# Fitting a minibinder to a HEPN domain, edit by edit

This site on a HEPN domain-containing protein from Thermodesulfobacteriota poses a mixed chemical problem. Its helices place charged side chains beside tyrosines and small hydrophobic groups, while an adjoining loop combines prolines, a phenylalanine and more charges. A binder has to cover the nonpolar surfaces without stranding polar groups away from water or a bonding partner.

Target sequence: MVYYIRAKSYYRYALDLFKDFSKIKGNPSELQKKAKEIFNLGLKAVWALSYVFPPEKPPEFEELWRKTVESLDPDDVGKLEKIKNVIFFEKPEEEKIIENIRLFLEIIKKVLQPIL

Starting minibinder, 88 residues: SIEEEIQETKDYIAFIDIIMVILAMSMKNILEERNELLKAAKSDEEKAEIRKMAGAEYGDLNPIYQHFKKTRVEQLAELARLKEELAQ

The two are predicted to dock like this:
Amino acid sequence: MVYYIRAKSYYRYALDLFKDFSKIKGNPSELQKKAKEIFNLGLKAVWALSYVFPPEKPPEFEELWRKTVESLDPDDVGKLEKIKNVIFFEKPEEEKIIENIRLFLEIIKKVLQPIL
Amino acid sequence: SIEEEIQETKDYIAFIDIIMVILAMSMKNILEERNELLKAAKSDEEKAEIRKMAGAEYGDLNPIYQHFKKTRVEQLAELARLKEELAQ
Repeated sequence: MVYYIRAKSYYRYALDLFKDFSKIKGNPSELQKKAKEIFNLGLKAVWALSYVFPPEKPPEFEELWRKTVESLDPDDVGKLEKIKNVIFFEKPEEEKIIENIRLFLEIIKKVLQPIL
Repeated sequence: SIEEEIQETKDYIAFIDIIMVILAMSMKNILEERNELLKAAKSDEEKAEIRKMAGAEYGDLNPIYQHFKKTRVEQLAELARLKEELAQ
């Protein structure tokens, strides 16, 4: 039970940051910055799930990404890749950012479901 | 119901307490390992790298810890509000 606390803390912090999105309305640059932070936290949550006691330093983004993709069915991988492109490589409108992070957190929740 | 909200708030505070203990211990372990490595370091360059690595590890955890510390204060206030509402 104390196992997975690190994974739960990353996920819960990501949820709390998402809850605050309404407070950043009208600032797309800051909203996108927060979306990137949430995305990274979600990947860290999945990575931390693999350990009884994870290392204090998570791996770099590329390894976090690879481990997360390995945990997903193919349909969710396709969705995650689209979300990654929107959050990191497009200049989306605020509503698109919000929707993509909502979908991201739903995908991460499916992976974390057994320990939530 | 107000009673259910009170229990959910209590449960969340208990979860936060567990998170904060685990994170605090991890952050303490990072600093202790840094100090041991610094004792063994043979050059200023090695010391700088040791500090850089420990800072990165600590910097990953500390914002999460500070967030839950703040959240705990907010949840205690919410718990007090709900208990007052129930008493009416």

The structures and effects described here are all model-based predictions, untested by experiment.

Each round edits the incumbent, the best design so far. Target residues are always identified as such, and all others belong to the binder.

## Round 1: I18->L, E57->V and F68->Q

Consider I18->L, E57->V and F68->Q, which together are predicted to worsen binding greatly. In the incumbent, I18 on the first helix rests against target I5. On the second helix, E57 meets target E56 and K57, and F68 covers target S9 and R12. The variant cannot be placed reliably on the target. Losing the aromatic ring is a plausible cause, but the three effects cannot be separated.

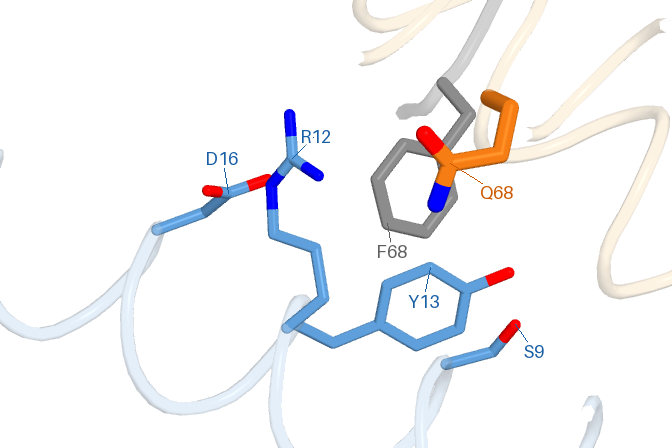
F68->Q is shown near target S9, R12, Y13 and D16, with the old side chain gray, the new one orange and target residues blue. Throughout, dashed lines are the polar contacts of just the one model drawn; only those that persist from model to model count as bonds in the text.

## Round 2: P63->T

What P63->T does to predicted binding is reduce it. P63, in the second helix, only grazes target Y13, and the variant has no dependable bound model, so contacts do not explain the loss. Proline may shape the helix in a way that positions its neighbors.

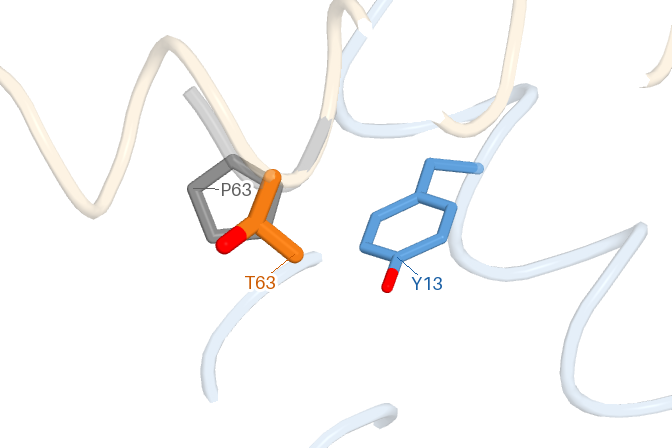
P63->T is shown beside target Y13.

## Round 3: F68->E

F68->E is strongly unfavorable for modelled binding. The ring that lies against target S9 and R12 is gone, and no convincing pose remains. Glutamate might seem a natural partner for arginine, but this spot probably needs a broad nonpolar face, which the glutamine of round 1 also lacks.

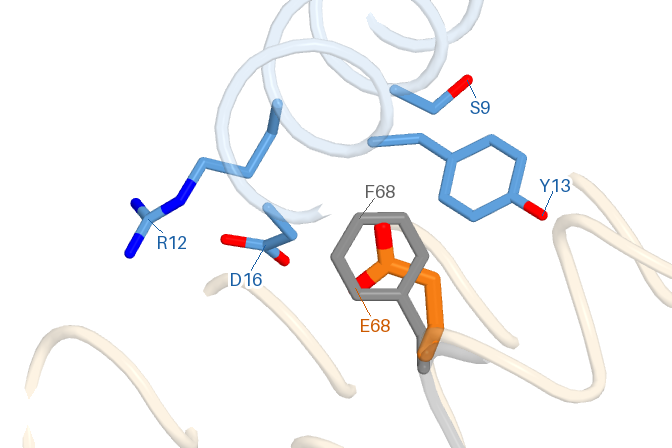
F68->E is overlaid on the incumbent's pose near target S9, R12, Y13 and D16.

## Round 4: Y12->F, I18->L and I19->M

With Y12->F, I18->L and I19->M, computed binding falls far below the incumbent's. Y12 hydrogen-bonds to target R12 and D16, while I18 and I19 touch target I5 and S9, respectively. Phenylalanine lacks the hydroxyl for those bonds, which may matter, although the variant's placement is uncertain and either other edit could contribute. The starting design remains the incumbent.

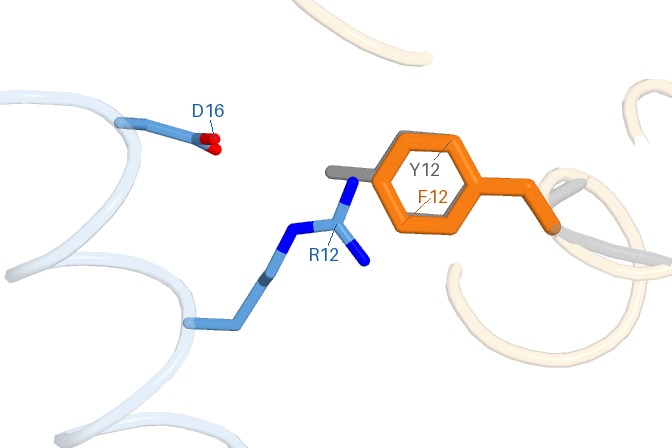
Y12->F is overlaid on the incumbent's pose beside target R12 and D16.

## Round 5: N29->Q, M53->N and E57->L

With N29->Q, M53->N and E57->L, the predicted grip on the target tightens greatly. N53 reaches target K57 and P58, where methionine had no lasting contact. L57 lies along target P55, K57 and P58, whereas glutamate sat against target K57 and the like-charged target E56. Q29 only brushes the target.

Elsewhere, S26 gains a hydrogen bond to target R6, I22 meets target V2, and L23 meets target S9, while I30 leaves target E56 and D60 leaves target P58. The binder appears to settle differently, so no single edit earns the credit. All three carry forward.

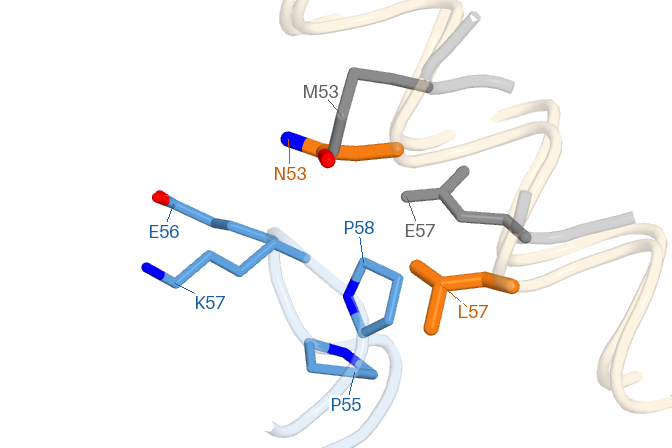
E57->L and M53->N are shown with target P55, E56, K57 and P58.

## Round 6: I64->M

Consider I64->M, which tends to leave predicted binding alone. Both side chains fit against target S9, Y10 and Y13, suggesting that either hydrophobic shape serves this aromatic patch. The incumbent keeps I64.

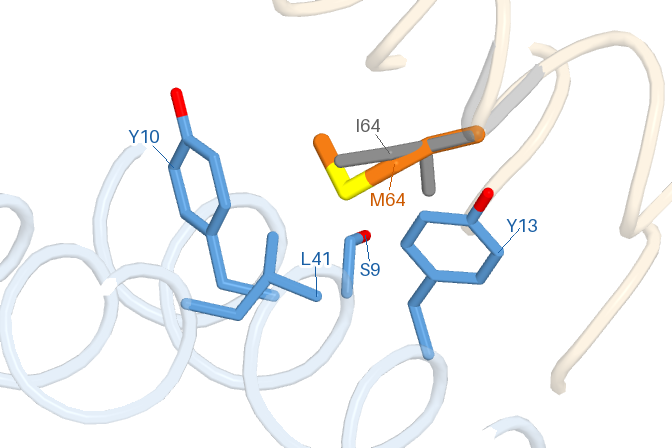
I64->M is shown with target S9, Y10, Y13 and L41.

## Round 7: I22->V

What I22->V does to computed binding is improve it. Valine, one carbon smaller, keeps this first-helix position against target I5 and gives up target V2. The lost contact does not explain the gain, though less bulk may let the helices sit together more comfortably. V22 joins the incumbent.

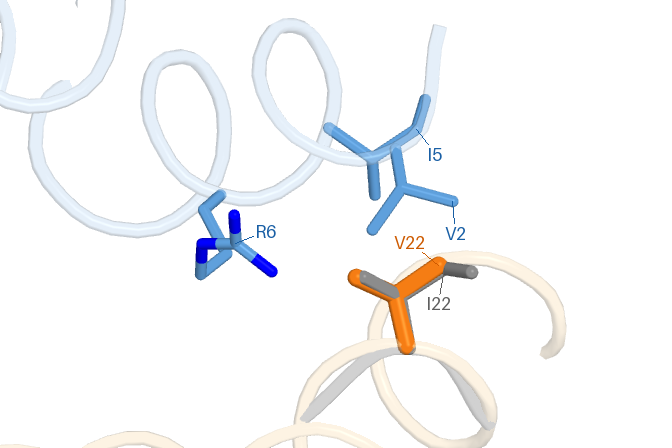
I22->V is shown with target V2, I5 and R6.

## Round 8: I19->A

I19->A is favorable for predicted binding. Isoleucine presses on target S9, whereas alanine hardly reaches target I5 or S9. Its neighbors make up the difference: F15 picks up contact with target I5 and R12, and Y12 regains a hydrogen bond to target D16. Trimming one side chain seems to let others along the helix engage. A19 is kept.

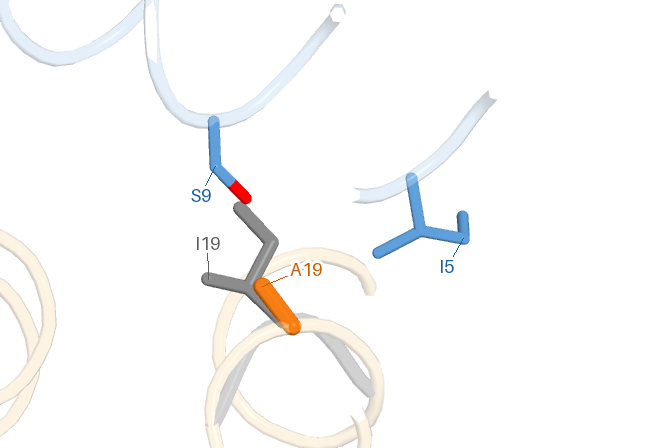
I19->A is shown with target I5 and S9.

## Round 9: L57->E

The L57->E variant's modelled binding parallels the incumbent's. Glutamate loses target K57 but still lies against target P55 and P58, presumably through its methylene groups. Leucine therefore looks dispensable in this background, despite belonging to the successful trio of round 5. The incumbent retains L57.

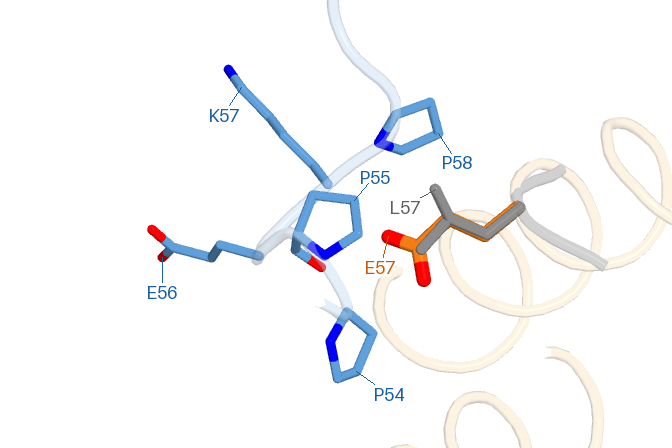
L57->E is shown along the target loop from P54 to P58.

## Round 10: S26->W

The predicted grip of the S26->W variant loosens. Tryptophan spreads over target R6, F53 and P54 but forfeits serine's hydrogen bond to that arginine. I30 and E33 lose their loop contacts, and E33 ends up near the like charge of target E56. The large ring probably disrupts more than it adds, and S26 stays.

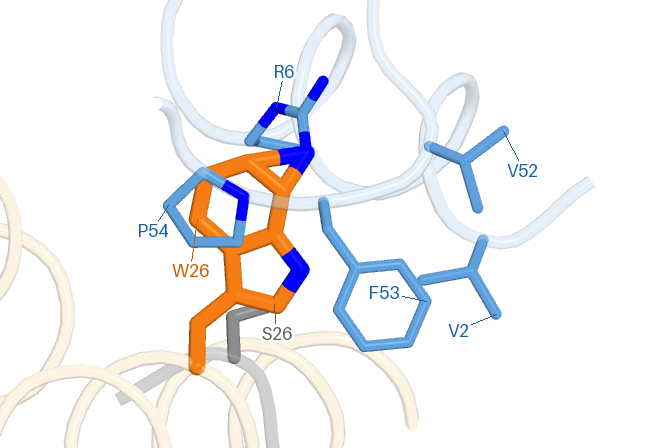
S26->W is shown with target V2, R6, V52, F53 and P54.

## Round 11: D11->E, M20->L and I64->M

Consider D11->E, M20->L and I64->M, which together leave computed binding about the same. Positions 11 and 20 make no persistent target contact before or after, and M64 again covers target S9, Y10 and Y13 as isoleucine does. None is adopted.

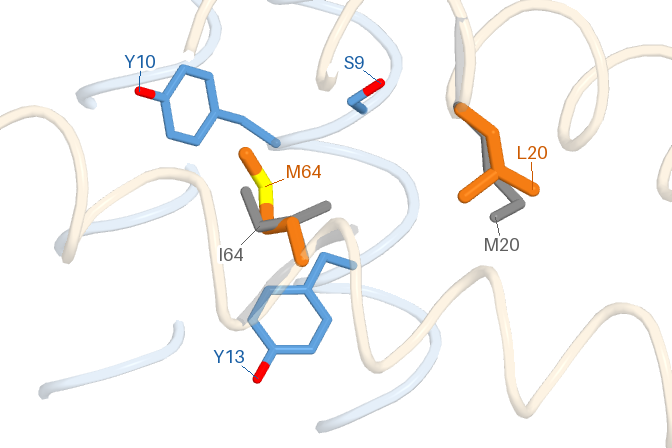
I64->M and M20->L are shown with target S9, Y10 and Y13.

## Round 12: L23->I

What L23->I does to expected binding is essentially nothing. Moving the side chain's branch weakens its contact with target S9, which suggests that this contact contributes little. L23 remains.

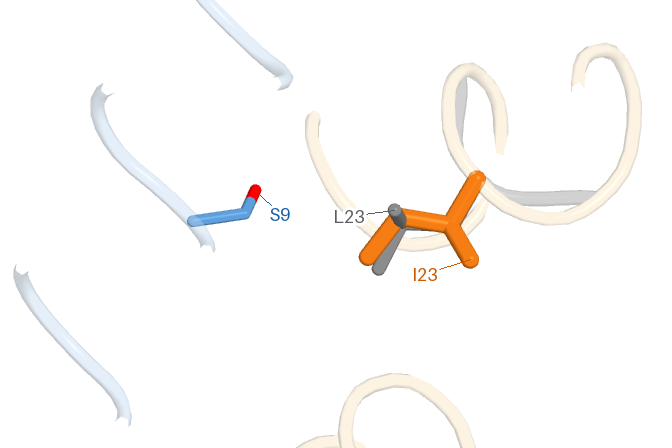
L23->I is shown beside target S9.

## Round 13: K10->E, A48->R and N53->M

The combination of K10->E, A48->R and N53->M is neutral for predicted binding. Both charge changes fall at positions without stable target contacts. M53 keeps target K57 and lets go of target P58, so asparagine does not appear essential here. The incumbent stands.

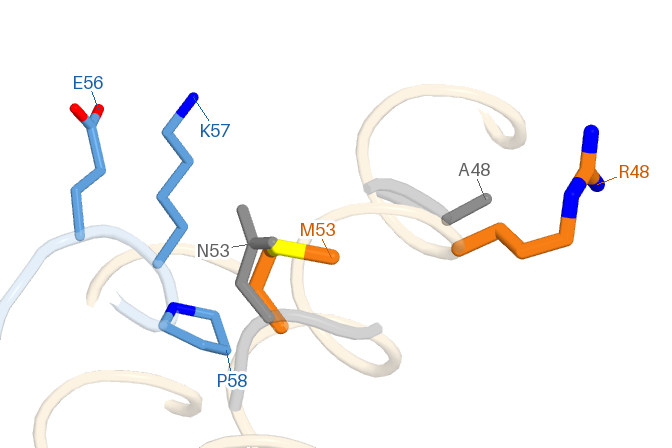
N53->M and A48->R are shown with target E56, K57 and P58.

## Round 14: S26->T

The S26->T variant's computed binding matches the incumbent's. Threonine preserves the hydrogen bond to target R6, while contact at positions 26 and 30 shifts from target F53 to target P54. Set beside the tryptophan result, this points to a preference for a small hydroxyl-bearing residue. S26 is retained.

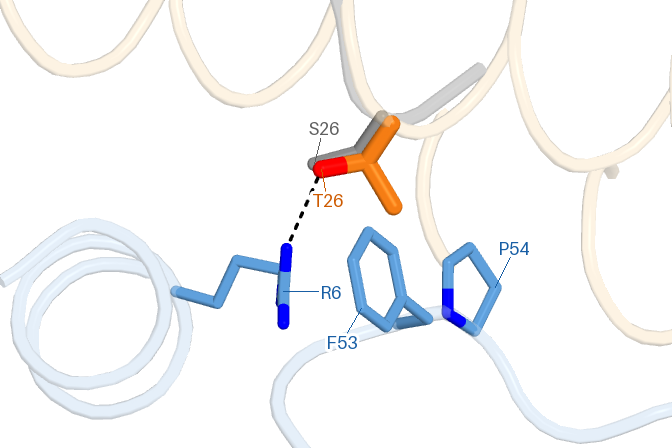
S26->T is shown with target R6, F53 and P54.

## Round 15: A56->M

The modelled grip of the A56->M variant neither tightens nor loosens. Alanine already touches target P58 from the second helix, and the longer methionine finds no additional partner. A56 stays.

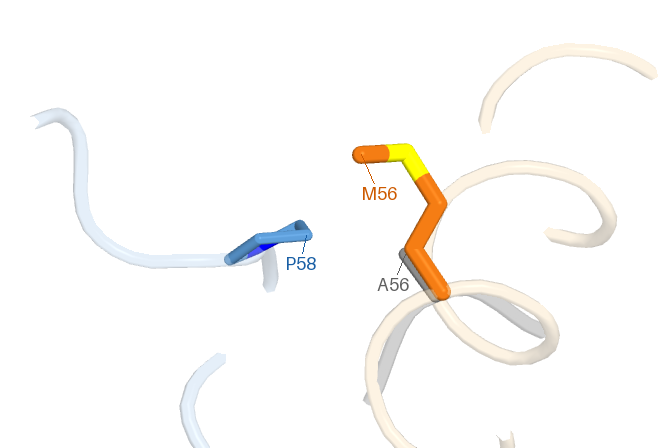
A56->M is shown beside target P58.

## Round 16: V21->P

Consider V21->P, which is expected to leave binding much as it is. Neither residue holds a target contact, although F15 shifts from target R12 to target S9. Proline often disturbs helices, but the model appears to tolerate it here. The edit is not carried forward.

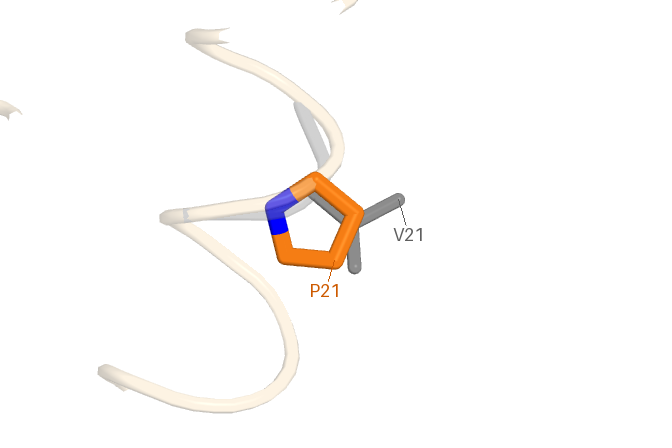
V21->P is shown with no target residue near enough to draw.

## Round 17: Q29->I, L57->W and L61->E

What Q29->I, L57->W and L61->E jointly do to predicted binding is reduce it. W57 extends its reach to target W47, P54 and P59, while I29 loses glutamine's light touch and L23 leaves target S9. E61 forms a salt bridge with target R6 in place of leucine's contacts with target Y10 and F53. Putting a charge by those rings may cost more than the bridge repays, though no edit is tested alone. The incumbent is unchanged.

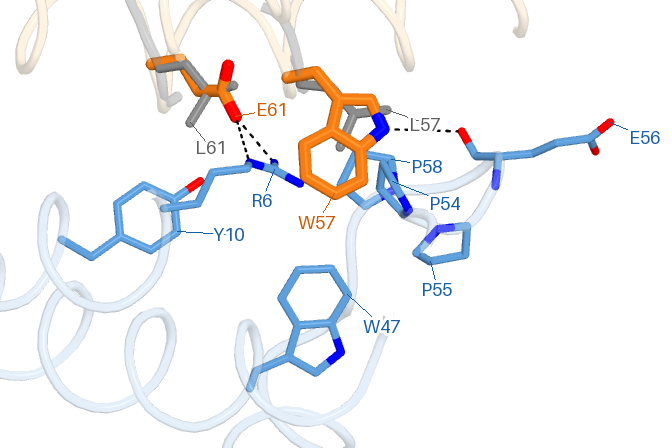
L57->W and L61->E are shown with target R6, Y10, W47, P54, P55, E56 and P58.

## What this target wants from a binder

The best design carries I19->A, I22->V, N29->Q, M53->N and E57->L. It is predicted to bind far better than the start, with a confidently modelled interface.

Final sequence: SIEEEIQETKDYIAFIDIAMVVLAMSMKQILEERNELLKAAKSDEEKAEIRKNAGALYGDLNPIYQHFKKTRVEQLAELARLKEELAQ

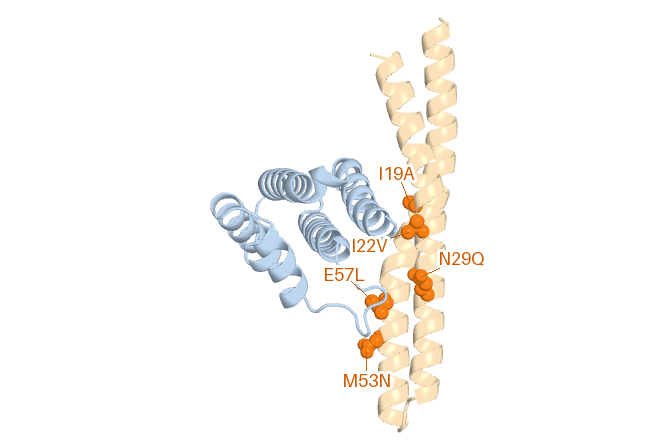
The whole final complex is shown with the target pale blue, the binder pale orange and side chains that differ from the start as orange spheres.

On the first helix, the predictions favor aromatic Y12 and F15 near target R12, with the tyrosine bonding to target D16, and I18 against target I5. They prefer compact residues at 19 and 22, and serine or threonine at 26 to bond with target R6.

On the second helix, they favor F68 over target S9 and R12, isoleucine or methionine at 64 against the target tyrosines, and probably a nonpolar residue at 61. D60 bonds to target Y10 and K44, and H67 to target D16, although neither position is varied. Positions 53, 56 and 57 cover the target loop around P58 and each accepts more than one side chain.

The predictions argue against an acid at 68, a bulky ring at 26 and threonine in place of P63. Less certainly, since the edits come in groups, they discourage removing the Y12 hydroxyl, placing leucine at 18 or adding a charge at 61.